# Swapping residues in a nanobody against a ray profilin

A tyrosine sits at the end of a short helix in profilin-4 isoform X2 from Batoidea, the rays and skates, offering a binder a broad aromatic face. Around it lie a second helix with several polar side chains and a strand bearing a phenylalanine. The binder is a nanobody of 114 residues. All structures and binding effects described here come from computation, and none has been measured.

The target sequence, which may represent one domain of the protein, is: MCGNGKNKDKLKMGEYHDLLTQSLLATNHVQDCAIIQLKNLSVMTASIGFKLNTEEIRAFWNAFKQPDIIREYGLFFRNVNYICVRADKDSIYSKYNERGLIFVKTGMYIICATYTKGMYPSVCVEAVEKLGDYFKTKGK

The starting nanobody is: QVQLVESGGGLVQAEGSLRLSCLVSGDSFTIQFMGWYRQAPGKQREFVARILGNGNTKYADSVRGRFTISKDNSKKTLYLQMGSLQPEDTAVYYCRLYGSGDYWGQGTQVTVSS

Structure prediction before any mutation:
């Protein structure tokens, strides 16, 4: 429904933000989130105030290249060392107390999401995985 | 890009001490952890110690209580203080920085005699 139809199979930047909002933020179980473009390791879109720098994005990409390291050491992000719950080529789930850091990788994107106290981890994880599956069905 | 240069290795008698240093140079990187690994002749490289971005440390059982890992962010330097050294600690010691990339130093030889 949203989109101007210029290249009938391509999503516009506004449509990526709508996907982020409707698929993740609207659940009320995602604190912050972003869609990262693998082509140039840049943020396609993100929740308001969630600003990732280039080095943070590269660390997320490296985590998918060596999931055994993440399983052993966890993942350090913004002064928190998240403990790995799951790490494989497509998904990384990590947590520290009631906070979580979730990644799903597709052919073209990494979807990143956090949750915090009062949010259900399973709802956050399911939402991120469903958005990842959506991209995969579109060849993305 | 990012380079790691170890120093402080050498020959020391058993029960002696050495302090290894690893100078990090370069720009535009993050650190998930830094660590020390070692490789004795004819053996596989093994974990010695690591320090996470938040300062949390872990040691191999064989060195716990004798070795201390630390870092000085202002000097961009990782340290390994090695005490109560034994001949079985003889190895090439490697510094590692993992984060936005995975970087290894060229190693520094530690030899513990008698």

Residues are numbered sequentially along each chain, without an antibody numbering scheme. In the starting model, T30 of the nanobody's first binding loop, CDR1, rests on target E55. Its neighbour Q32 lies against target F76 and hydrogen bonds to that residue's backbone, while F33 covers target I69 and the tyrosine, Y73. From CDR2, R50 meets target Y73 and N54 meets target F76. In CDR3, Y98, G99 and S100 gather around target N62.

Each round applies a few swaps to the best design so far, and they are carried forward only if the variant improves on it.

## Round 1: Y98F and G101D

For binding to the target, Y98F with G101D is predicted to be highly beneficial. In CDR3, Y98 hydrogen bonds to the backbone of target N62 and leans on I69. Without the hydroxyl, F98 gives up that bond and settles against target N62, Q66 and I69, whereas D101 only grazes N62 and K65. Nearby, binder D102 gains a hydrogen bond to target Q66, and S100 loses its backbone bond to N62. Closer engagement of Q66 may explain the gain, though neither swap can be credited alone. Both are kept.

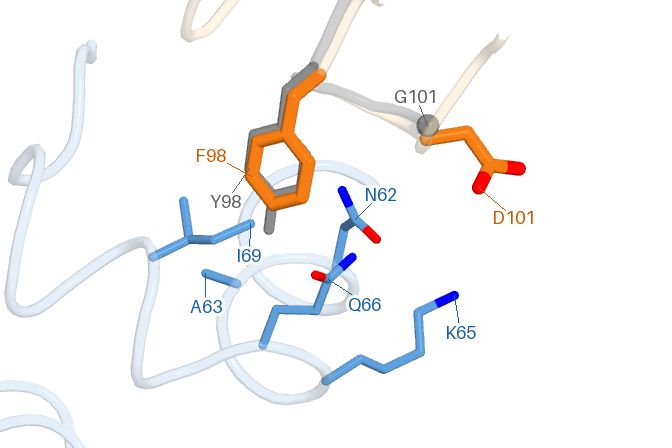
Y98F and G101D beside target N62, K65, Q66 and I69, with old side chains in gray, new ones in orange and target residues in blue. These views use one predicted model apiece and draw its polar contacts as dashes; the text counts only contacts that most of the models share.

## Round 2: G53N and G99I

The G53N/G99I variant is expected to bind far more weakly than the best design so far. It cannot be placed reliably on the target. G53 in CDR2 only brushes target F76, but G99 in CDR3 makes a backbone hydrogen bond to target N62. Glycine allows close approaches and backbone angles that a branched isoleucine does not, so this bond may be the casualty.

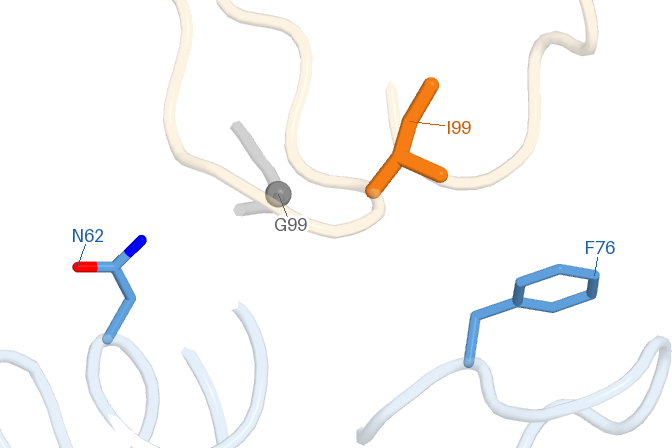
G99I with target N62 and F76.

## Round 3: S28A, I31V and Q32P

Predicted binding by the S28A/I31V/Q32P variant trails far behind, and its position on the target is uncertain. In CDR1, alanine removes the hydroxyl with which S28 bonds to target E55, while valine trims a residue that scarcely reaches target F76. Proline removes the amide side chain of Q32, a hydrogen-bond partner of the F76 backbone, and also constrains the loop. The loss of these polar links is a plausible cause.

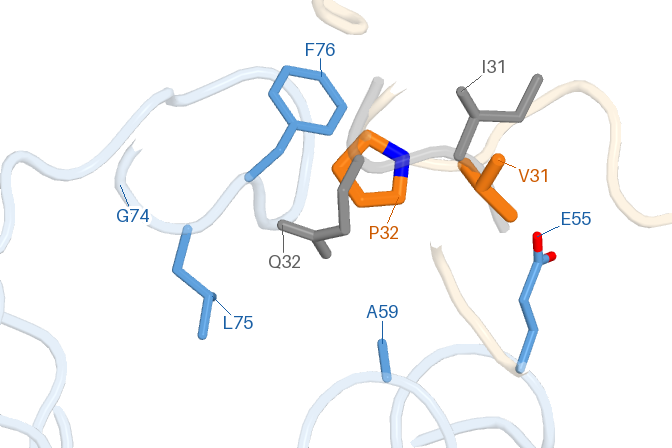
Q32P and I31V near target E55, G74, L75 and F76.

## Round 4: T30Y, R50M and L52S

Together, T30Y, R50M and L52S are computed to be detrimental. Y30 extends beyond the threonine's contact with target E55 to reach E56, A59 and the F76 backbone. In CDR2, M50 still lies on target Y73, but S52 trades the leucine's contact with that ring for a hydrogen bond to target N81. Binder N54 and S100 also gain contacts, yet Q32 no longer rests on target F76. The additions apparently fail to repay what is lost on the two aromatic rings.

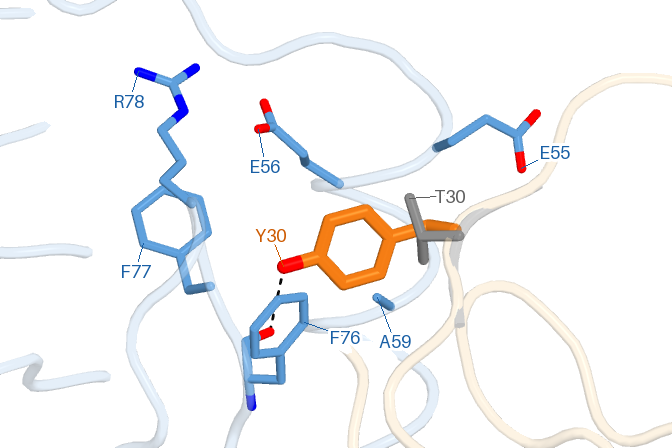
T30Y among target E55, E56, A59 and F76.

## Round 5: R96E and S100N

The R96E/S100N variant is expected to bind much more weakly, and modelling finds no dependable arrangement for it. In CDR3, R96 hydrogen bonds to target Q66, and S100 sits against target E55. Glutamate reverses the charge at 96 and cannot donate that bond, while asparagine needs more room than serine. Either change could unsettle the loop.

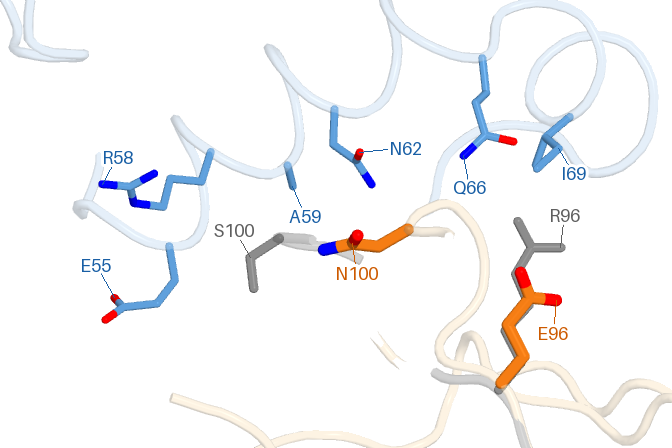
S100N and R96E, laid onto the earlier design's pose, near target E55, R58, N62 and Q66.

## Round 6: L52Y and D101Y

Modelled binding by the L52Y/D101Y variant falls well short of the best design so far. Y52 keeps the leucine's contact with target Y73, bonds to its backbone and reaches N81. Y101 lies against target R58 and hydrogen bonds to it, where the aspartate only skimmed N62 and K65. Binder S100 also meets target R58 and regains its bond to N62. However, the salt bridge between binder K58 and target E72 disappears, suggesting that the larger rings are accommodated at a cost elsewhere.

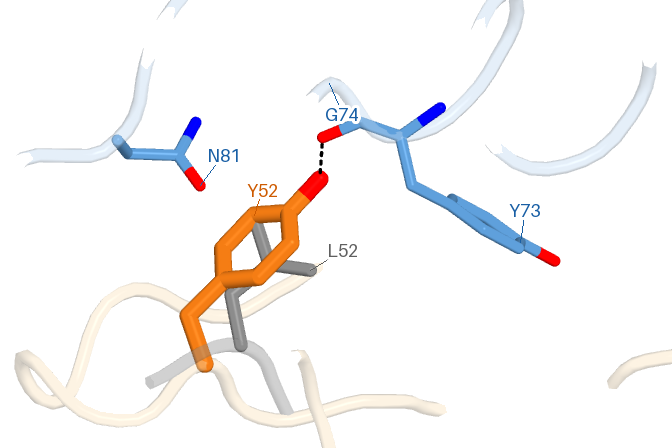
L52Y beside target Y73, G74 and N81.

## Round 7: F98L and S100V

Pairing F98L with S100V is predicted to be severely detrimental, leaving no trustworthy model of the complex. Leucine replaces the ring that spans target N62, Q66 and I69, and offers no polar group in return. Valine puts a branched, nonpolar side chain where serine meets target E55. Both may suit this largely polar stretch poorly.

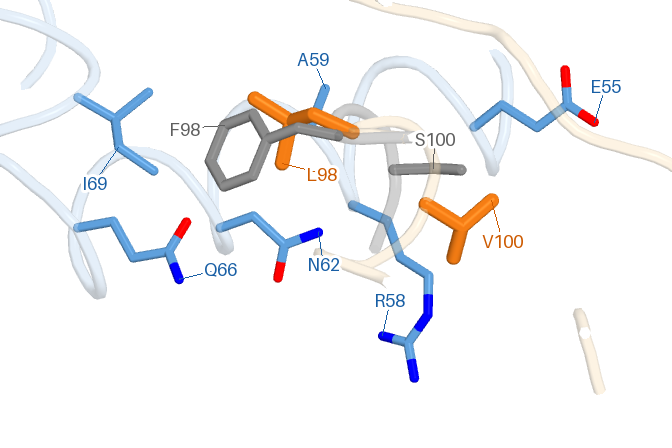
S100V and F98L near target E55, R58, N62, Q66 and I69.

## Round 8: L52Y, N54W and F98N

The L52Y/N54W/F98N variant is predicted to show far weaker binding than the best design so far. CDR2 receives two large rings, replacing the leucine on target Y73 and an asparagine at the fringe of target F76 and N81. In CDR3, a small amide replaces the ring on target N62, Q66 and I69. No convincing complex emerges, so the contacts cannot show which swap is responsible.

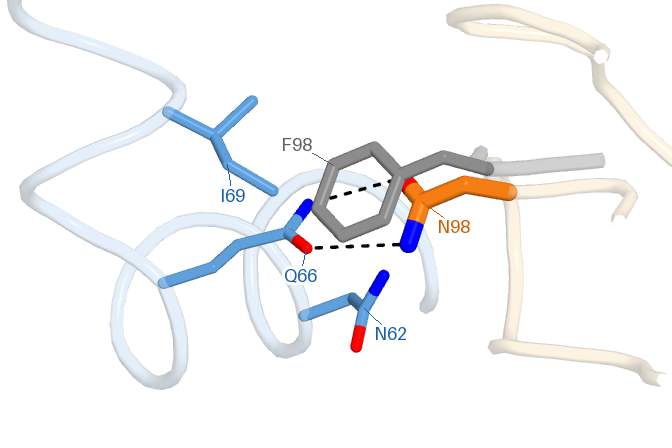
F98N with target N62, Q66 and I69.

## Round 9: S28D and D101G

Computed binding by the S28D/D101G variant lags far behind the best design so far. D28 remains against target E55 but loses the serine's hydrogen bond and brings two negative charges together. Position 101 has only glancing contact with the target, whether as aspartate or as glycine. Repulsion at E55 is therefore the more evident explanation, although the swaps are not tested separately.

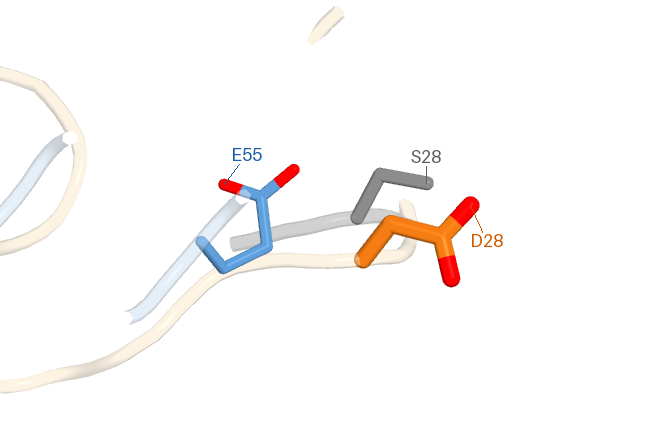
S28D next to target E55.

## Round 10: S28K, F29Y and N54D

For predicted binding, the combination of S28K, F29Y and N54D is beneficial. K28 gives up the serine's bond to target E55 and bonds through its backbone to target R58. Its positive charge may also suit the neighbourhood of E55, though no salt bridge appears. Y29 stays peripheral, like the phenylalanine before it. D54 makes firmer contact with target N81 than the asparagine does, and binder Q32 now rests on target L75. All three swaps are carried forward.

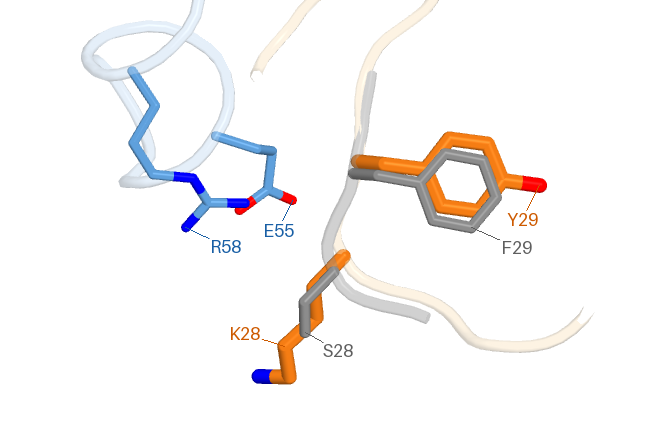
S28K and F29Y beside target E55 and R58.

## Round 11: G99L and S100Y

The G99L/S100Y variant is expected to bind much more weakly than the new best design, and its placement is unresolved. G99 bonds through its backbone to target N62, and S100 nestles against target E55 and R58. This part of CDR3 probably runs too close to the helix to accept a leucine and a tyrosine.

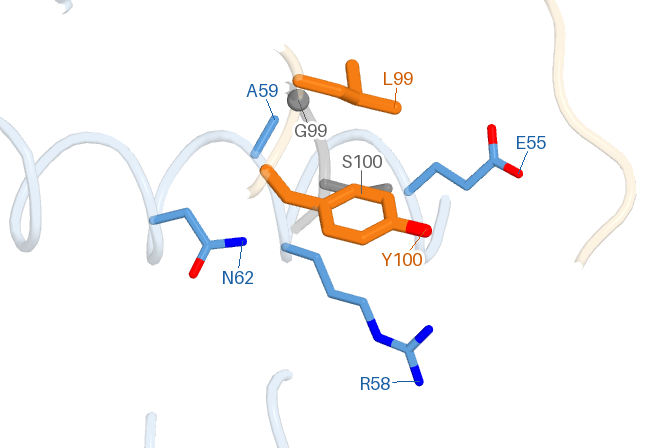
S100Y and G99L near target E55, R58, A59 and N62.

## Round 12: D54G and D102Y

In the prediction, binding by the D54G/D102Y variant is far below that of the best design so far. Glycine at 54 gives up the firm contact with target N81. Y102 lies against target N62 but forfeits the aspartate's hydrogen bond to Q66. Binder T30 gains contact with target E56, and S100 a backbone bond to N62, but these seem not to compensate for losing the two aspartates.

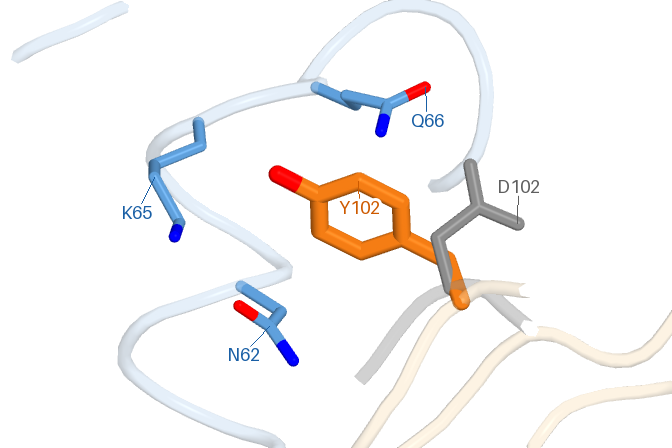
D102Y with target N62, K65 and Q66.

## Round 13: F98N and D101G

Combining F98N with D101G is predicted to benefit binding. N98 exchanges the ring's broad contact for a hydrogen bond to target Q66, a natural pairing of amides, while G101 remains marginal at N62. The other loops also gain: T30 reaches target E56, Q32 bonds to the backbone of target Y73, and D54 meets target F76. A slimmer CDR3 may let them seat more closely.

Both swaps are kept. Each also appears in an unsuccessful variant, in rounds 8 and 9, so their value seems to depend on the residues that accompany them.

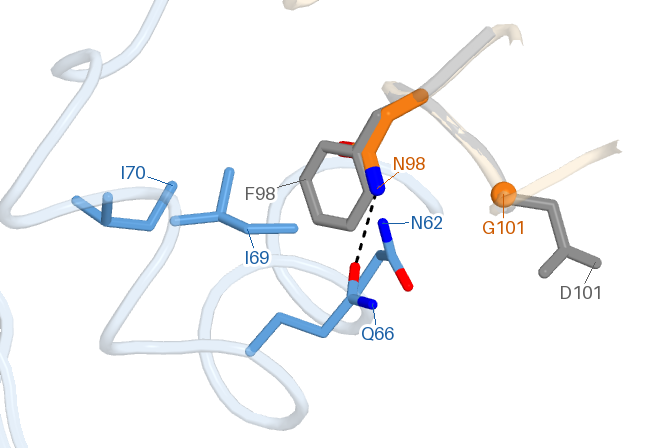
F98N and D101G near target N62, Q66, I69 and I70.

## Round 14: R96L and G101H

The R96L/G101H variant is computed to bind far less well than the updated design. R96 by now only skirts target Q66 and I69, and leucine makes no lasting contact. H101 lies against target R58 and bonds to it. Meanwhile, binder Q32 loses its bonds to target N81 and the Y73 backbone, and D54 leaves target F76. As in round 6, a ring at 101 reaches R58 while contacts elsewhere give way, perhaps because the nanobody shifts.

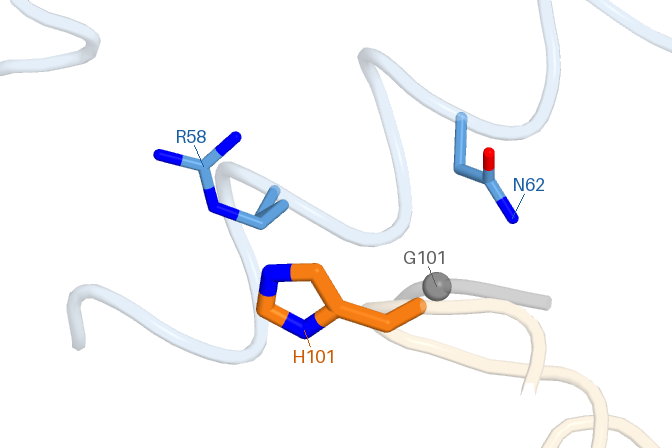
G101H beside target R58 and N62.

## Round 15: T30Y and F33I

Predicted binding by the T30Y/F33I variant trails the best design so far by a wide margin. Y30 retains the threonine's contacts with target E55 and E56, adds A59 and F76, and bonds to the F76 backbone. I33 still touches target Y73 but loses the phenylalanine's contact with I69. Binder Q32 loses its bonds to target N81 and to the backbones of Y73 and G74. Q32 suffers in both variants carrying Y30, which suggests that the tyrosine competes with it near F76.

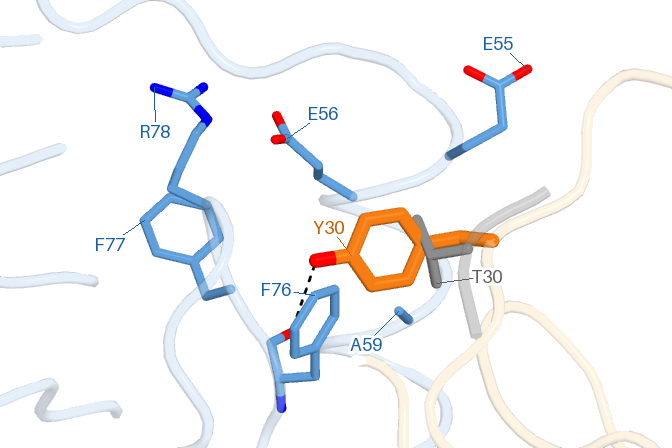
T30Y against target E55, E56, A59 and F76.

## Round 16: G99T and G101Q

Introducing G99T and G101Q is computed to be strongly detrimental. T99 loses the glycine's backbone bond to target N62 and finds no stable replacement, while Q101 stays at the margin. In CDR1, T30 leaves target E56, and Q32 loses its bonds to target N81 and the Y73 backbone. Added bulk in CDR3 may be lifting the nanobody out of position.

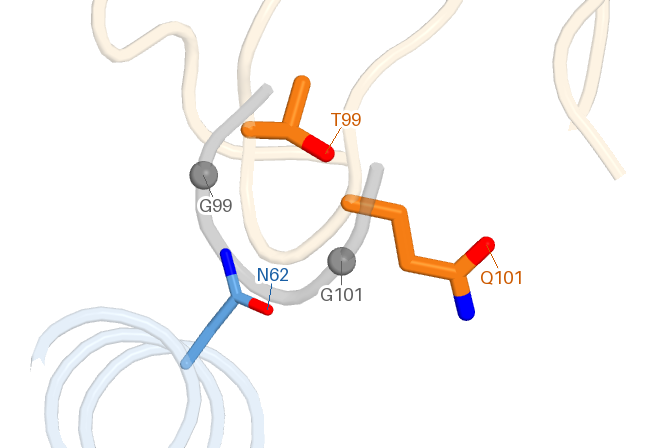
G99T and G101Q beside target N62.

## Round 17: Q32W and S100E

The Q32W/S100E variant is expected to show far weaker binding, with no credible fit to the target. Q32 bonds to the backbones of target Y73, G74 and F76, as well as to N81, and rests on L75 and F76. A bulky indole is unlikely to reproduce that network. Glutamate at 100 could pair with target R58, but it also brings a like charge close to E55.

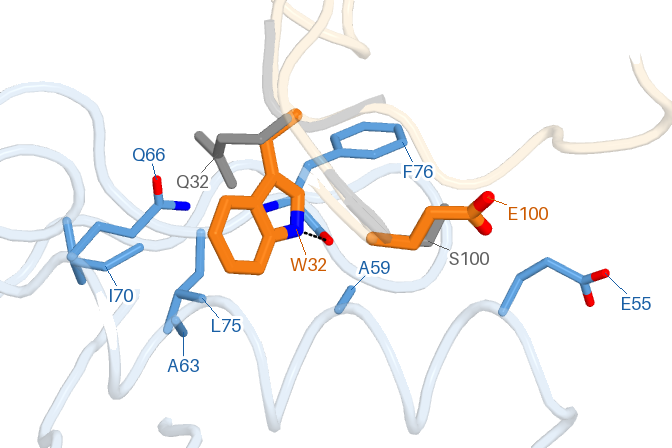
Q32W and S100E near target E55, A59, L75 and F76.

## The resulting design

The best design overall comes from round 13 and is predicted to bind far better than the start, with a confidently modelled interface. Its net swaps are S28K, F29Y, N54D and Y98N, since position 101 has returned to glycine.

Its sequence is: QVQLVESGGGLVQAEGSLRLSCLVSGDKYTIQFMGWYRQAPGKQREFVARILGDGNTKYADSVRGRFTISKDNSKKTLYLQMGSLQPEDTAVYYCRLNGSGDYWGQGTQVTVSS

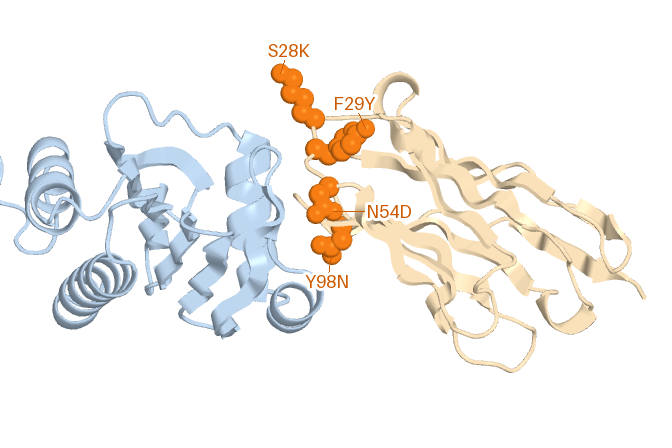
The whole final complex, with the target in pale blue, the binder in pale orange and side chains that differ from the start as orange spheres.

## What this target wants from a binder

Because every round changes several residues, preferences at single positions are inferences. The predictions favor a glutamine at binder position 32, bonding to the target backbone from Y73 to F76 and to N81. They favor covering target Y73 with F33, R50 and L52, with the ring of F33 also reaching I69. Around this centre, binder D54 meets target F76 and N81, and binder K58 forms a salt bridge with target E72.

Along the target helix, the predictions favor a compact CDR3: glycine at 99 for the backbone bond to N62, serine at 100 against E55 and R58, and N98 and D102 as polar partners for Q66. Phenylalanine also serves at 98, and aspartate or glycine at 101. In CDR1, lysine at 28 and a small threonine at 30 suit the acidic patch of target E55 and E56.

The changes to avoid are acidic side chains facing target E55, larger residues at 99 and 100, rings at 30, 52 and 101, and the replacement of Q32 or R96. In these models, new contacts made by a large side chain repeatedly fail to pay off when established contacts are lost with them.